Target, a bacterial methylated-DNA--protein-cysteine methyltransferase: MERVIIKTPLGNTLIEGDHLGVSSISTKNISEEISTKIPNVLAEAVKQLQEYFDGSRKKFTFPIHLKGTEFQKKVWKSLLEIPFGKTTSYLEQSKKIGNTKAIRAIASANGKNPLSIVVPCHRVIGSDGSLTGFASGLWRKKWLLEHESPSPQQKLF

Starting design, a 66-residue minibinder: DKIDEDFYKVLDEATIIYEAPMKNGFFINAQMPDGTLYPYFFDKNGRIIAAYREDADGNETELPVN

The predicted pose of the binder on its target:
Amino acid sequence: MERVIIKTPLGNTLIEGDHLGVSSISTKNISEEISTKIPNVLAEAVKQLQEYFDGSRKKFTFPIHLKGTEFQKKVWKSLLEIPFGKTTSYLEQSKKIGNTKAIRAIASANGKNPLSIVVPCHRVIGSDGSLTGFASGLWRKKWLLEHESPSPQQKLF
Amino acid sequence: DKIDEDFYKVLDEATIIYEAPMKNGFFINAQMPDGTLYPYFFDKNGRIIAAYREDADGNETELPVN
Repeated sequence: MERVIIKTPLGNTLIEGDHLGVSSISTKNISEEISTKIPNVLAEAVKQLQEYFDGSRKKFTFPIHLKGTEFQKKVWKSLLEIPFGKTTSYLEQSKKIGNTKAIRAIASANGKNPLSIVVPCHRVIGSDGSLTGFASGLWRKKWLLEHESPSPQQKLF
Repeated sequence: DKIDEDFYKVLDEATIIYEAPMKNGFFINAQMPDGTLYPYFFDKNGRIIAAYREDADGNETELPVN
């Protein structure tokens, strides 16, 4: 298991993985200093995340290794289908998974997403557009959504 | 406009860990010596439009900007 810490707009960001793929991307509570060396197995993931943050990348293509229950993996795979710049609701996610009675369990699994940014749980919002329920904090969700959005119209005072 | 009481302390003591333009203005993420984060969102005129505090335990507070 290799690890690297990079600086991003979301704070110090820890990336973990091995030859099977990246298994963890964490942005919250990362007190370690940024790494001076990038392990070879993580180099493509670091490059693609830097490209995402500079605005030149919308899709990730490096290998990932999702670790969790079969239900959690089903939920996380449904998130991967939400395109850059688009959002969905918890209700629509539950319909896609085929169990609208499981919204609380789906929201819990979204919150346990092991790959921040890359598995795009930030793209699920409330039906009213509210940003509530993001495990990495609402400011990170706000940042990611504004970064991904089309050019917004000018606000009125 | 109301500014959170920590703002001037952040200006004096924090390190800017990230600063970049955004589509509607710009963003600054500032870190205090104790590790507390202060992400600030600004409009194109330099007014704060959203502000947060995240302490070292990860507790987030939305700060008043109005």

The site centers on a helical stretch of the target carrying L138, W139, R140, K142, W143, E146 and H147. Around it lie K7 on a strand and several loop segments: T8 to G11, K28 and N29, S136 and G137, and S149. The binder meets this surface with five strands and a loop, placing F27, P39, F41 and Y52 against the target's two tryptophans and hydrogen-bonding to W139 through E54 and E60. All structures and changes in binding described here come from computation, not from measurement.

Round 1 makes N29Y and E60L in the starting design and is computed to be strongly unfavorable. The variant has no reliable pose, so only the old contacts can be read. The binder's N29, on strand 2, hydrogen-bonds to the backbone of target P9, and its E60, on strand 5, to the backbone of target L138 and W139. Leucine cannot accept those bonds and tyrosine needs much more room than asparagine, so either could be responsible. The starting design remains the running best.

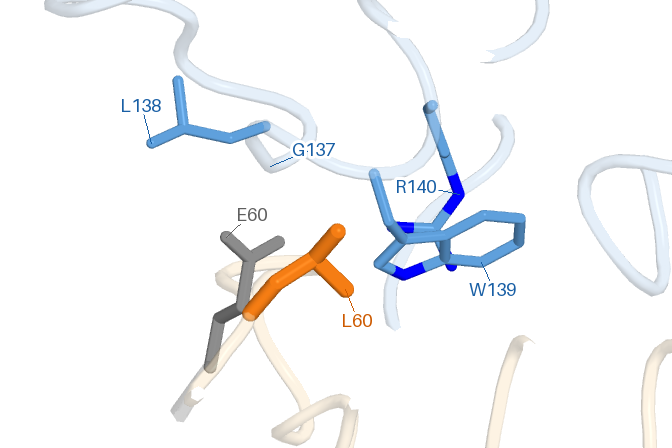
E60L laid onto the starting pose near target G137, L138, W139 and R140, with the old side chain gray, the new one orange and target residues blue. The close-ups each come from a single predicted structure, whose polar contacts are dashed; the description keeps to bonds found in a majority of the models.

Round 2, with N24R and N29R, gives a better predicted binder. In the binder's loop, N24 only grazes target P152, whereas R24 rests against it and forms a salt bridge with target E146. The binder's R29 hydrogen-bonds to the target backbone at T8 and P9 and lies against W139. Arginine's reach and charged tip plausibly help at both positions, and both substitutions enter the running best.

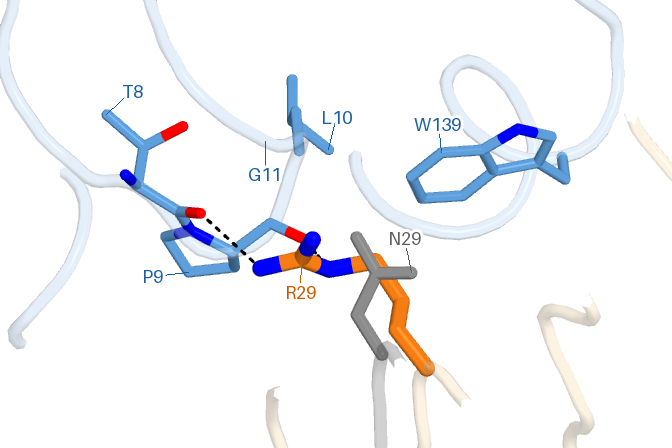
N29R beside target T8, P9, L10, G11 and W139.

In round 3, A20S and R29L raise predicted affinity again. The binder's L29 gives up the arginine's backbone hydrogen bonds but stays on target W139, while the binder's Y18 gains contact with target K7 and T8. Position 20, on strand 1, has no steady contact with either side chain. A compact hydrophobic residue may suit the tryptophan better than a long charged one, though the serine could contribute indirectly. Both are carried forward.

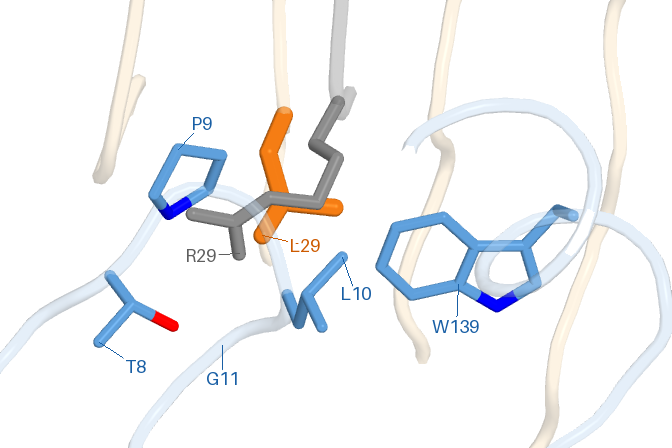
R29L with target T8 to G11 and W139.

Round 4 introduces E54A and E62R, and predicted affinity is much lower. The binder's E54, on strand 4, hydrogen-bonds to target W139 and pairs with R140; alanine does neither and hardly reaches W139. On strand 5, R62 makes a new backbone hydrogen bond and packing contact with the target's terminal F157. A grip on a chain end is probably poor compensation for two polar interactions at the center of the site. The pair is dropped.

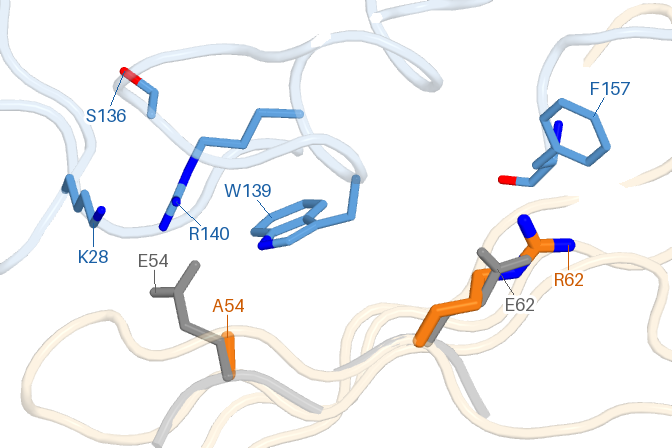
E54A and E62R with target K28, S136, W139, R140 and F157.

The F27V and I49H of round 5 are predicted to stabilize the complex. On strand 2, the binder's F27 spans target P9, W139 and W143, while V27 touches only W143. The binder's S20 now packs against W143 and hydrogen-bonds to it, and its I17 forms a backbone hydrogen bond with target K7. H49, on strand 4, just brushes target K142 and E146. Removing the bulky ring may let strand 1 settle closer, although the two substitutions are not tested apart. Both join the running best.

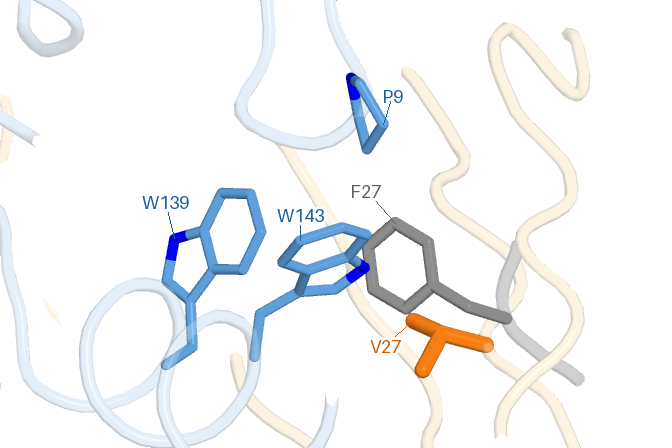
F27V facing target P9, W139 and W143.

Round 6 pairs F41L with A50L and yields a far poorer predicted binder, for which no dependable pose emerges. In the running best, F41 on strand 3 touches target W139, K142, W143 and E146, and A50 on strand 4 sits against K142. Leucine offers less flat surface than phenylalanine and more bulk than alanine, so the pair may leave a gap in one place and crowd another. Neither is kept.

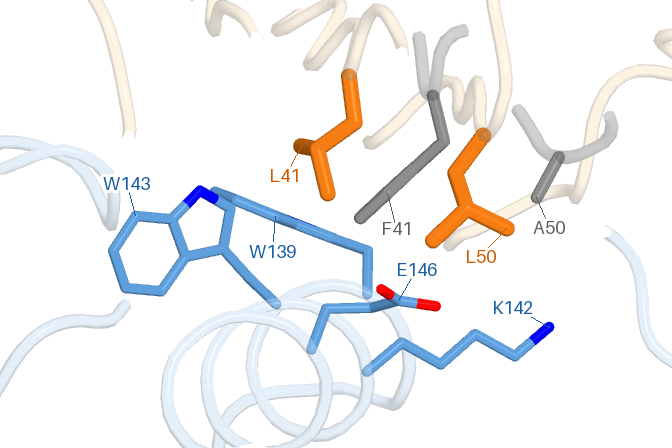
F41L and A50L near target W139, K142, W143 and E146.

K23Q and P39L, in round 7, are predicted to be very harmful, again leaving the pose unresolved. The binder's K23 hydrogen-bonds to the backbone of target S149 and touches P152, while P39 on strand 3 lies against W139. Proline rings stack well on aromatic side chains, and a larger, more flexible residue may spoil that fit. The glutamine's share cannot be separated, and the running best is unchanged.

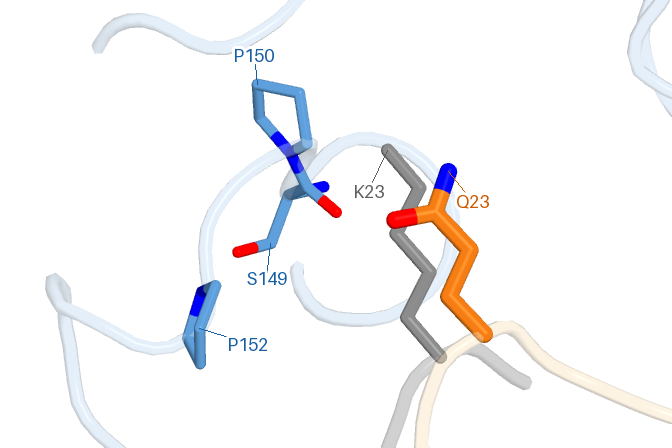
K23Q next to target S149, P150 and P152.

Round 8 tries M22F and P39M, which are predicted to destabilize the complex markedly. The binder's F22 touches the same target residues as the loop methionine, W143, E146 and H147, and M39 still meets W139. However, the binder's S20 and V27 both lose hold of W143, suggesting that added bulk pushes the sheet off this tryptophan. Both are discarded.

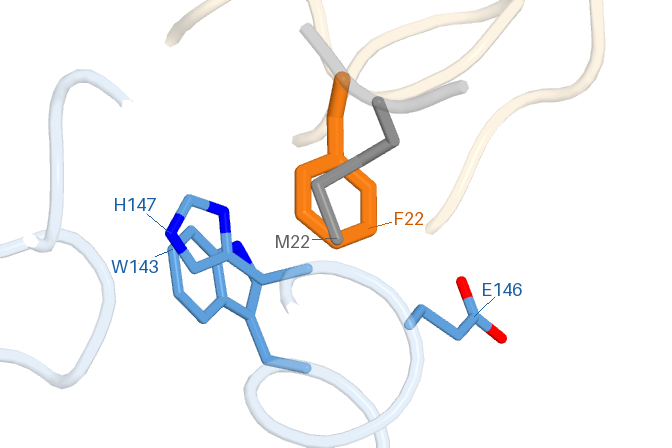
M22F against target W143, E146 and H147.

Round 9 combines F41L and E60I and is computed to be highly unfavorable, with no trustworthy pose. It removes the binder's broad aromatic contact with the target helix along with the carboxylate that bonds to the backbone of L138 and W139. Backbone NH groups at the start of a helix are natural partners for glutamate, and isoleucine cannot satisfy them. Each position has now been changed in two heavily penalized variants, though never alone. The running best stands.

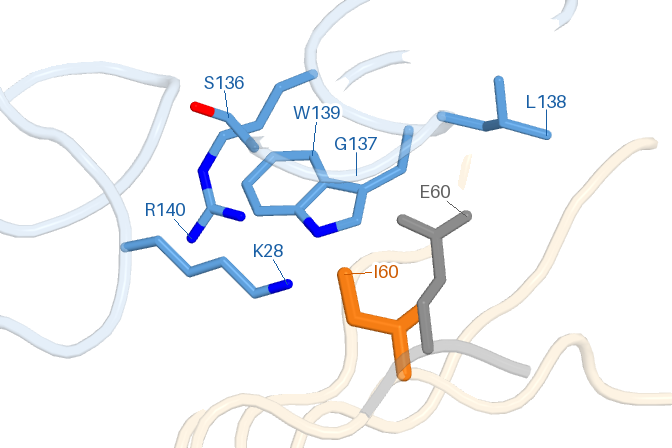
E60I among target K28 and S136 to R140.

In round 10, I16K and M22L leave predicted affinity about level. The binder's K16, on strand 1, adds a salt bridge with target E33, and L22 keeps the methionine's contacts with W143, E146 and H147. The backbone bond from binder I17 to target K7 disappears, as does the contact of binder F41 with E146. Leucine appears to be an adequate stand-in, and a peripheral salt bridge may be worth little in water. Neither is adopted.

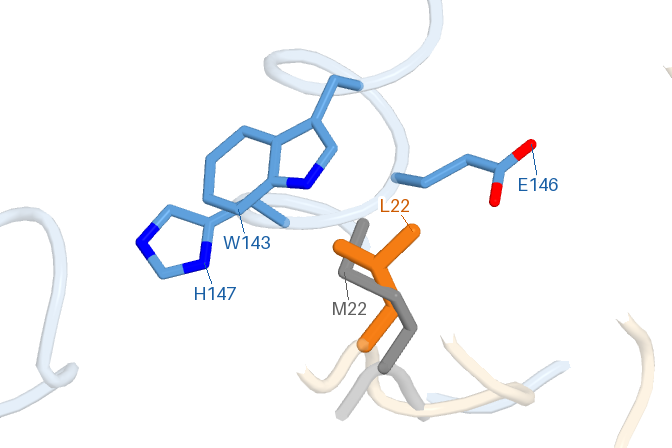
M22L alongside target W143, E146 and H147.

Round 11 makes S20A and Y52F, and the result is a much poorer predicted binder. The binder's A20 loses the serine's hydrogen bond and packing with target W143, and its Y18 slips off K7 and T8. On strand 4, F52 retains the tyrosine's contacts with target W139 and K142 and adds L138. The contacts point toward the serine, but two hydroxyls go at once and either could matter. S20 and Y52 stay.

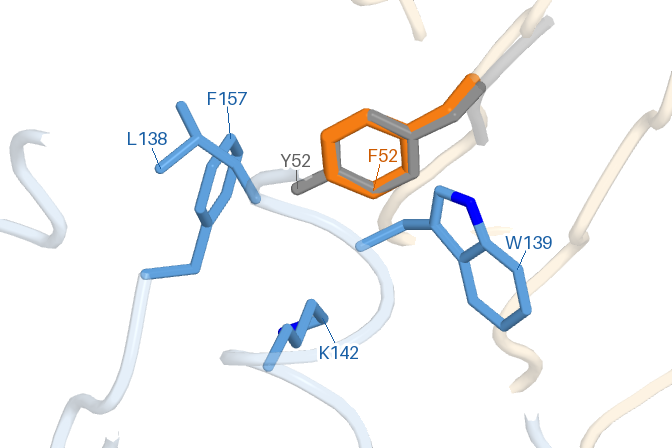
Y52F with target L138, W139, K142 and F157.

With D6E and L29G, round 12 brings a steep fall in predicted affinity. Position 6, on the binder's helix, has no steady target contact before or after. G29 loses the leucine's packing on target W139, the binder's Y18 leaves K7 and T8, and its S20 no longer bonds to W143. Glycine is the likelier cause, since it both removes hydrophobic surface and tends to weaken a strand. The variant is set aside.

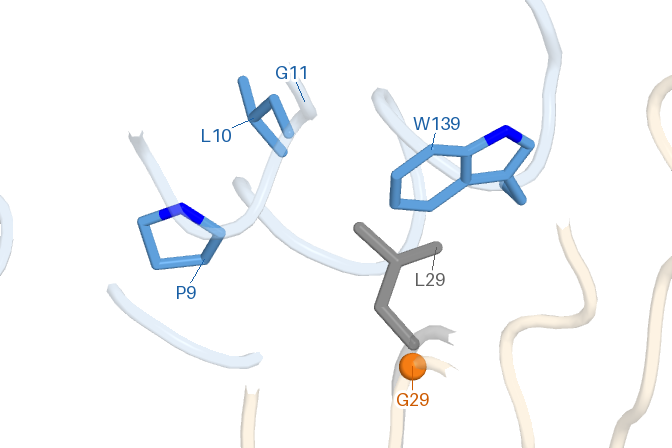
L29G near target P9, L10, G11 and W139.

Round 13 joins M22L to K23P and is predicted to be helpful. The binder's L22 again covers target W143, E146 and H147. P23 trades the lysine's contacts with target S149 and P152 for packing on H147. Because M22L was part of a neutral pair in round 10, the proline probably supplies the gain, perhaps by stiffening the loop as it meets the histidine ring. This variant becomes the running best.

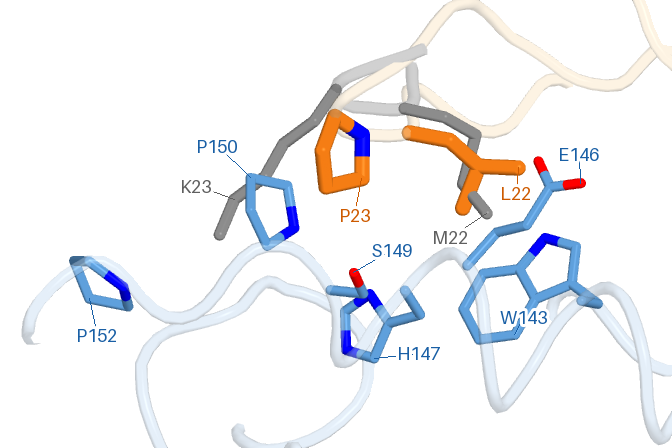
K23P and M22L with target W143, E146, H147, S149, P150 and P152.

Y18F and L29R, the substitutions of round 14, are predicted to destabilize the complex severely. The binder's F18 keeps the tyrosine's contacts with target K7, T8 and P9. R29 stays on W139 and recovers its backbone bonds to T8 and P9, but the binder's E54 loses its hydrogen bond to W139. As in round 3, the leucine-bearing design comes out ahead, so arginine may disturb the fit around the tryptophan, though the missing hydroxyl at 18 could also count. Both are rejected.

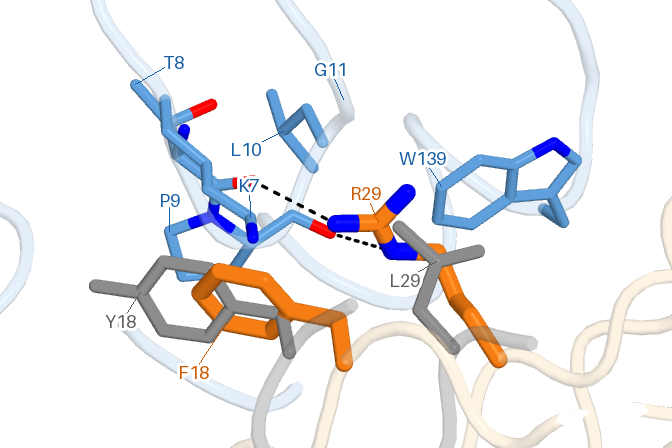
Y18F and L29R with target K7 to G11 and W139.

Round 15, A30L with P33K, is computed to be roughly neutral. Neither binder position, one on strand 2 and one in a loop, contacts the target steadily in either form. The binder's R24 picks up a bond to the backbone of target P150 without evident benefit, and the running best holds.

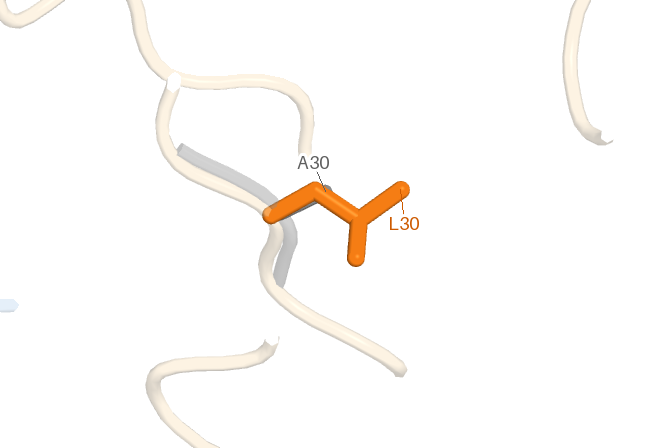
A30L, with no target residue close enough to draw.

In round 16, D6E and P21K are predicted to be harmless. Both binder positions, on the helix and strand 1, stay clear of the target. Seeing D6E tolerated here strengthens the case that L29G causes the loss in round 12. Neither is retained.

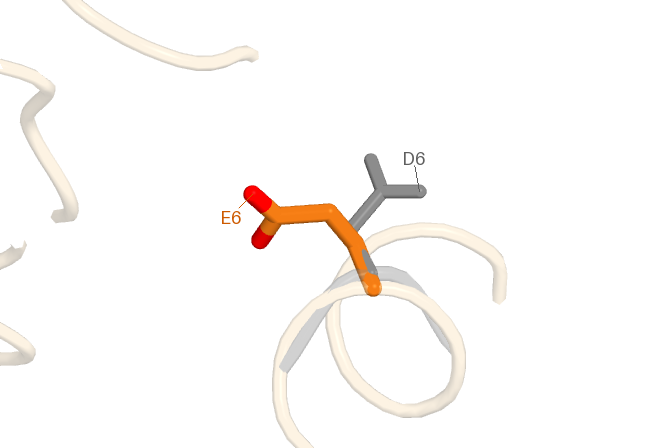
D6E, with no target residue near enough to show.

Round 17 makes Y8L and D12S with little change in predicted affinity. Both sit on the binder's helix without steady target contacts, which probably explains why losing a ring and a charge matters so little. The running best is unchanged.

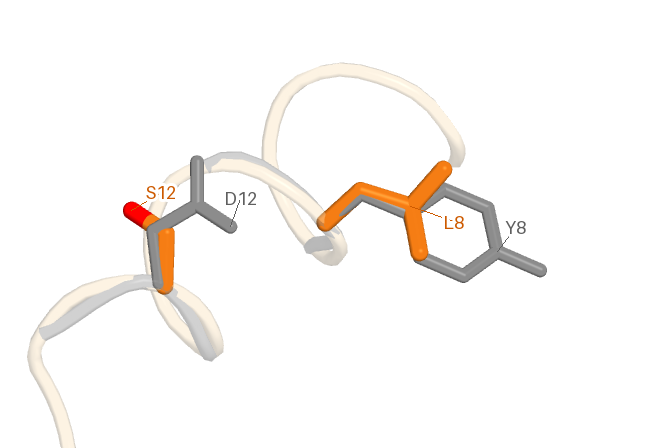
Y8L and D12S, with no target residue in drawing range.

K9R and P21K, in round 18, give an equally good predicted binder, or nearly so. The first preserves a positive charge on the binder's helix, and the second again finds no target partner. They are not carried forward.

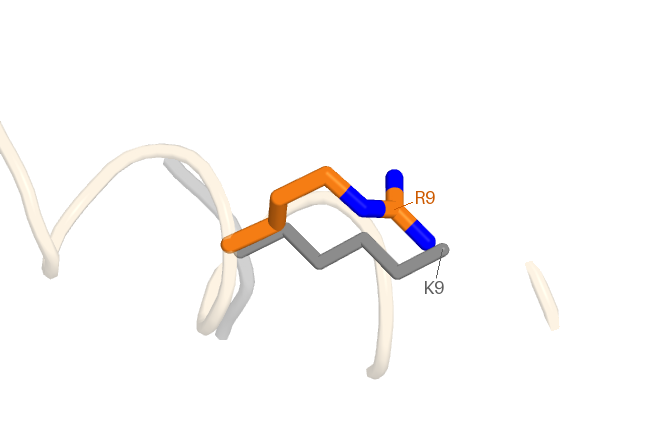
K9R, with no target residue nearby to draw.

Round 19 tests I17L and D57G and is also computed to be about neutral. Binder position 17 only skims target K7, and loop position 57 only skims target N29, before and after. Such marginal contacts seem to ask little of a side chain, and neither substitution is kept.

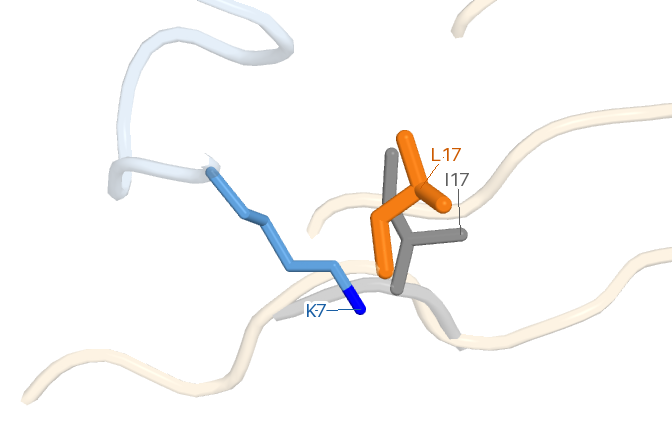
I17L beside target K7.

The best design overall is the one from round 13, a far better predicted binder than the start, with a confidently modelled interface. It carries A20S, M22L, K23P, N24R, F27V, N29L and I49H.

Final design: DKIDEDFYKVLDEATIIYESPLPRGFVILAQMPDGTLYPYFFDKNGRIHAAYREDADGNETELPVN

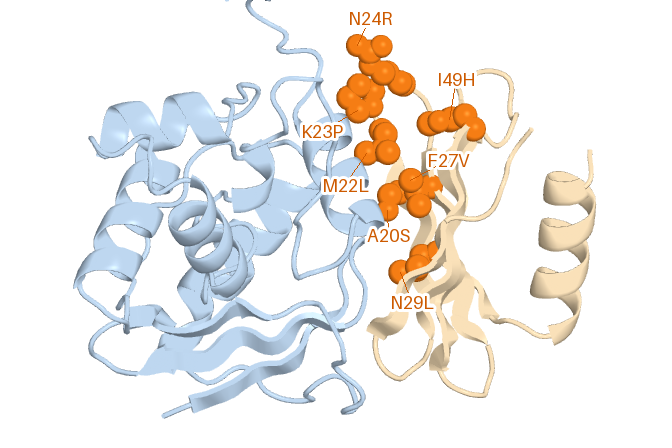
The whole final complex, with the target pale blue, the binder pale orange and side chains that differ from the start as orange spheres.

The predictions favor a binder that covers target W139 and W143 with closely fitted side chains. Around W139, that means leucine at binder position 29, proline at 39 and aromatic rings at 41 and 52, with a small alanine at 50 against K142. Around W143, they favor small residues, S20 and V27, followed by an aliphatic L22 and a rigid P23 reaching H147. The binder's Y18 covers target K7 to P9, and two glutamates supply the polar anchors: E54 for W139 and R140, and E60 for the backbone of L138 and W139. R24 arrives in a favorable round, but its salt bridge is not among the final contacts.

Since every substitution is made in a pair, these preferences are inferences. The predictions argue against nonpolar replacements for either glutamate, shrinking F41, enlarging P39 or A50, an aromatic ring at 22, glycine or a return to arginine at 29, and removing the hydroxyls at 18, 20 and 52. Substitutions on the binder's helix and at the rim of the interface offer little predicted gain.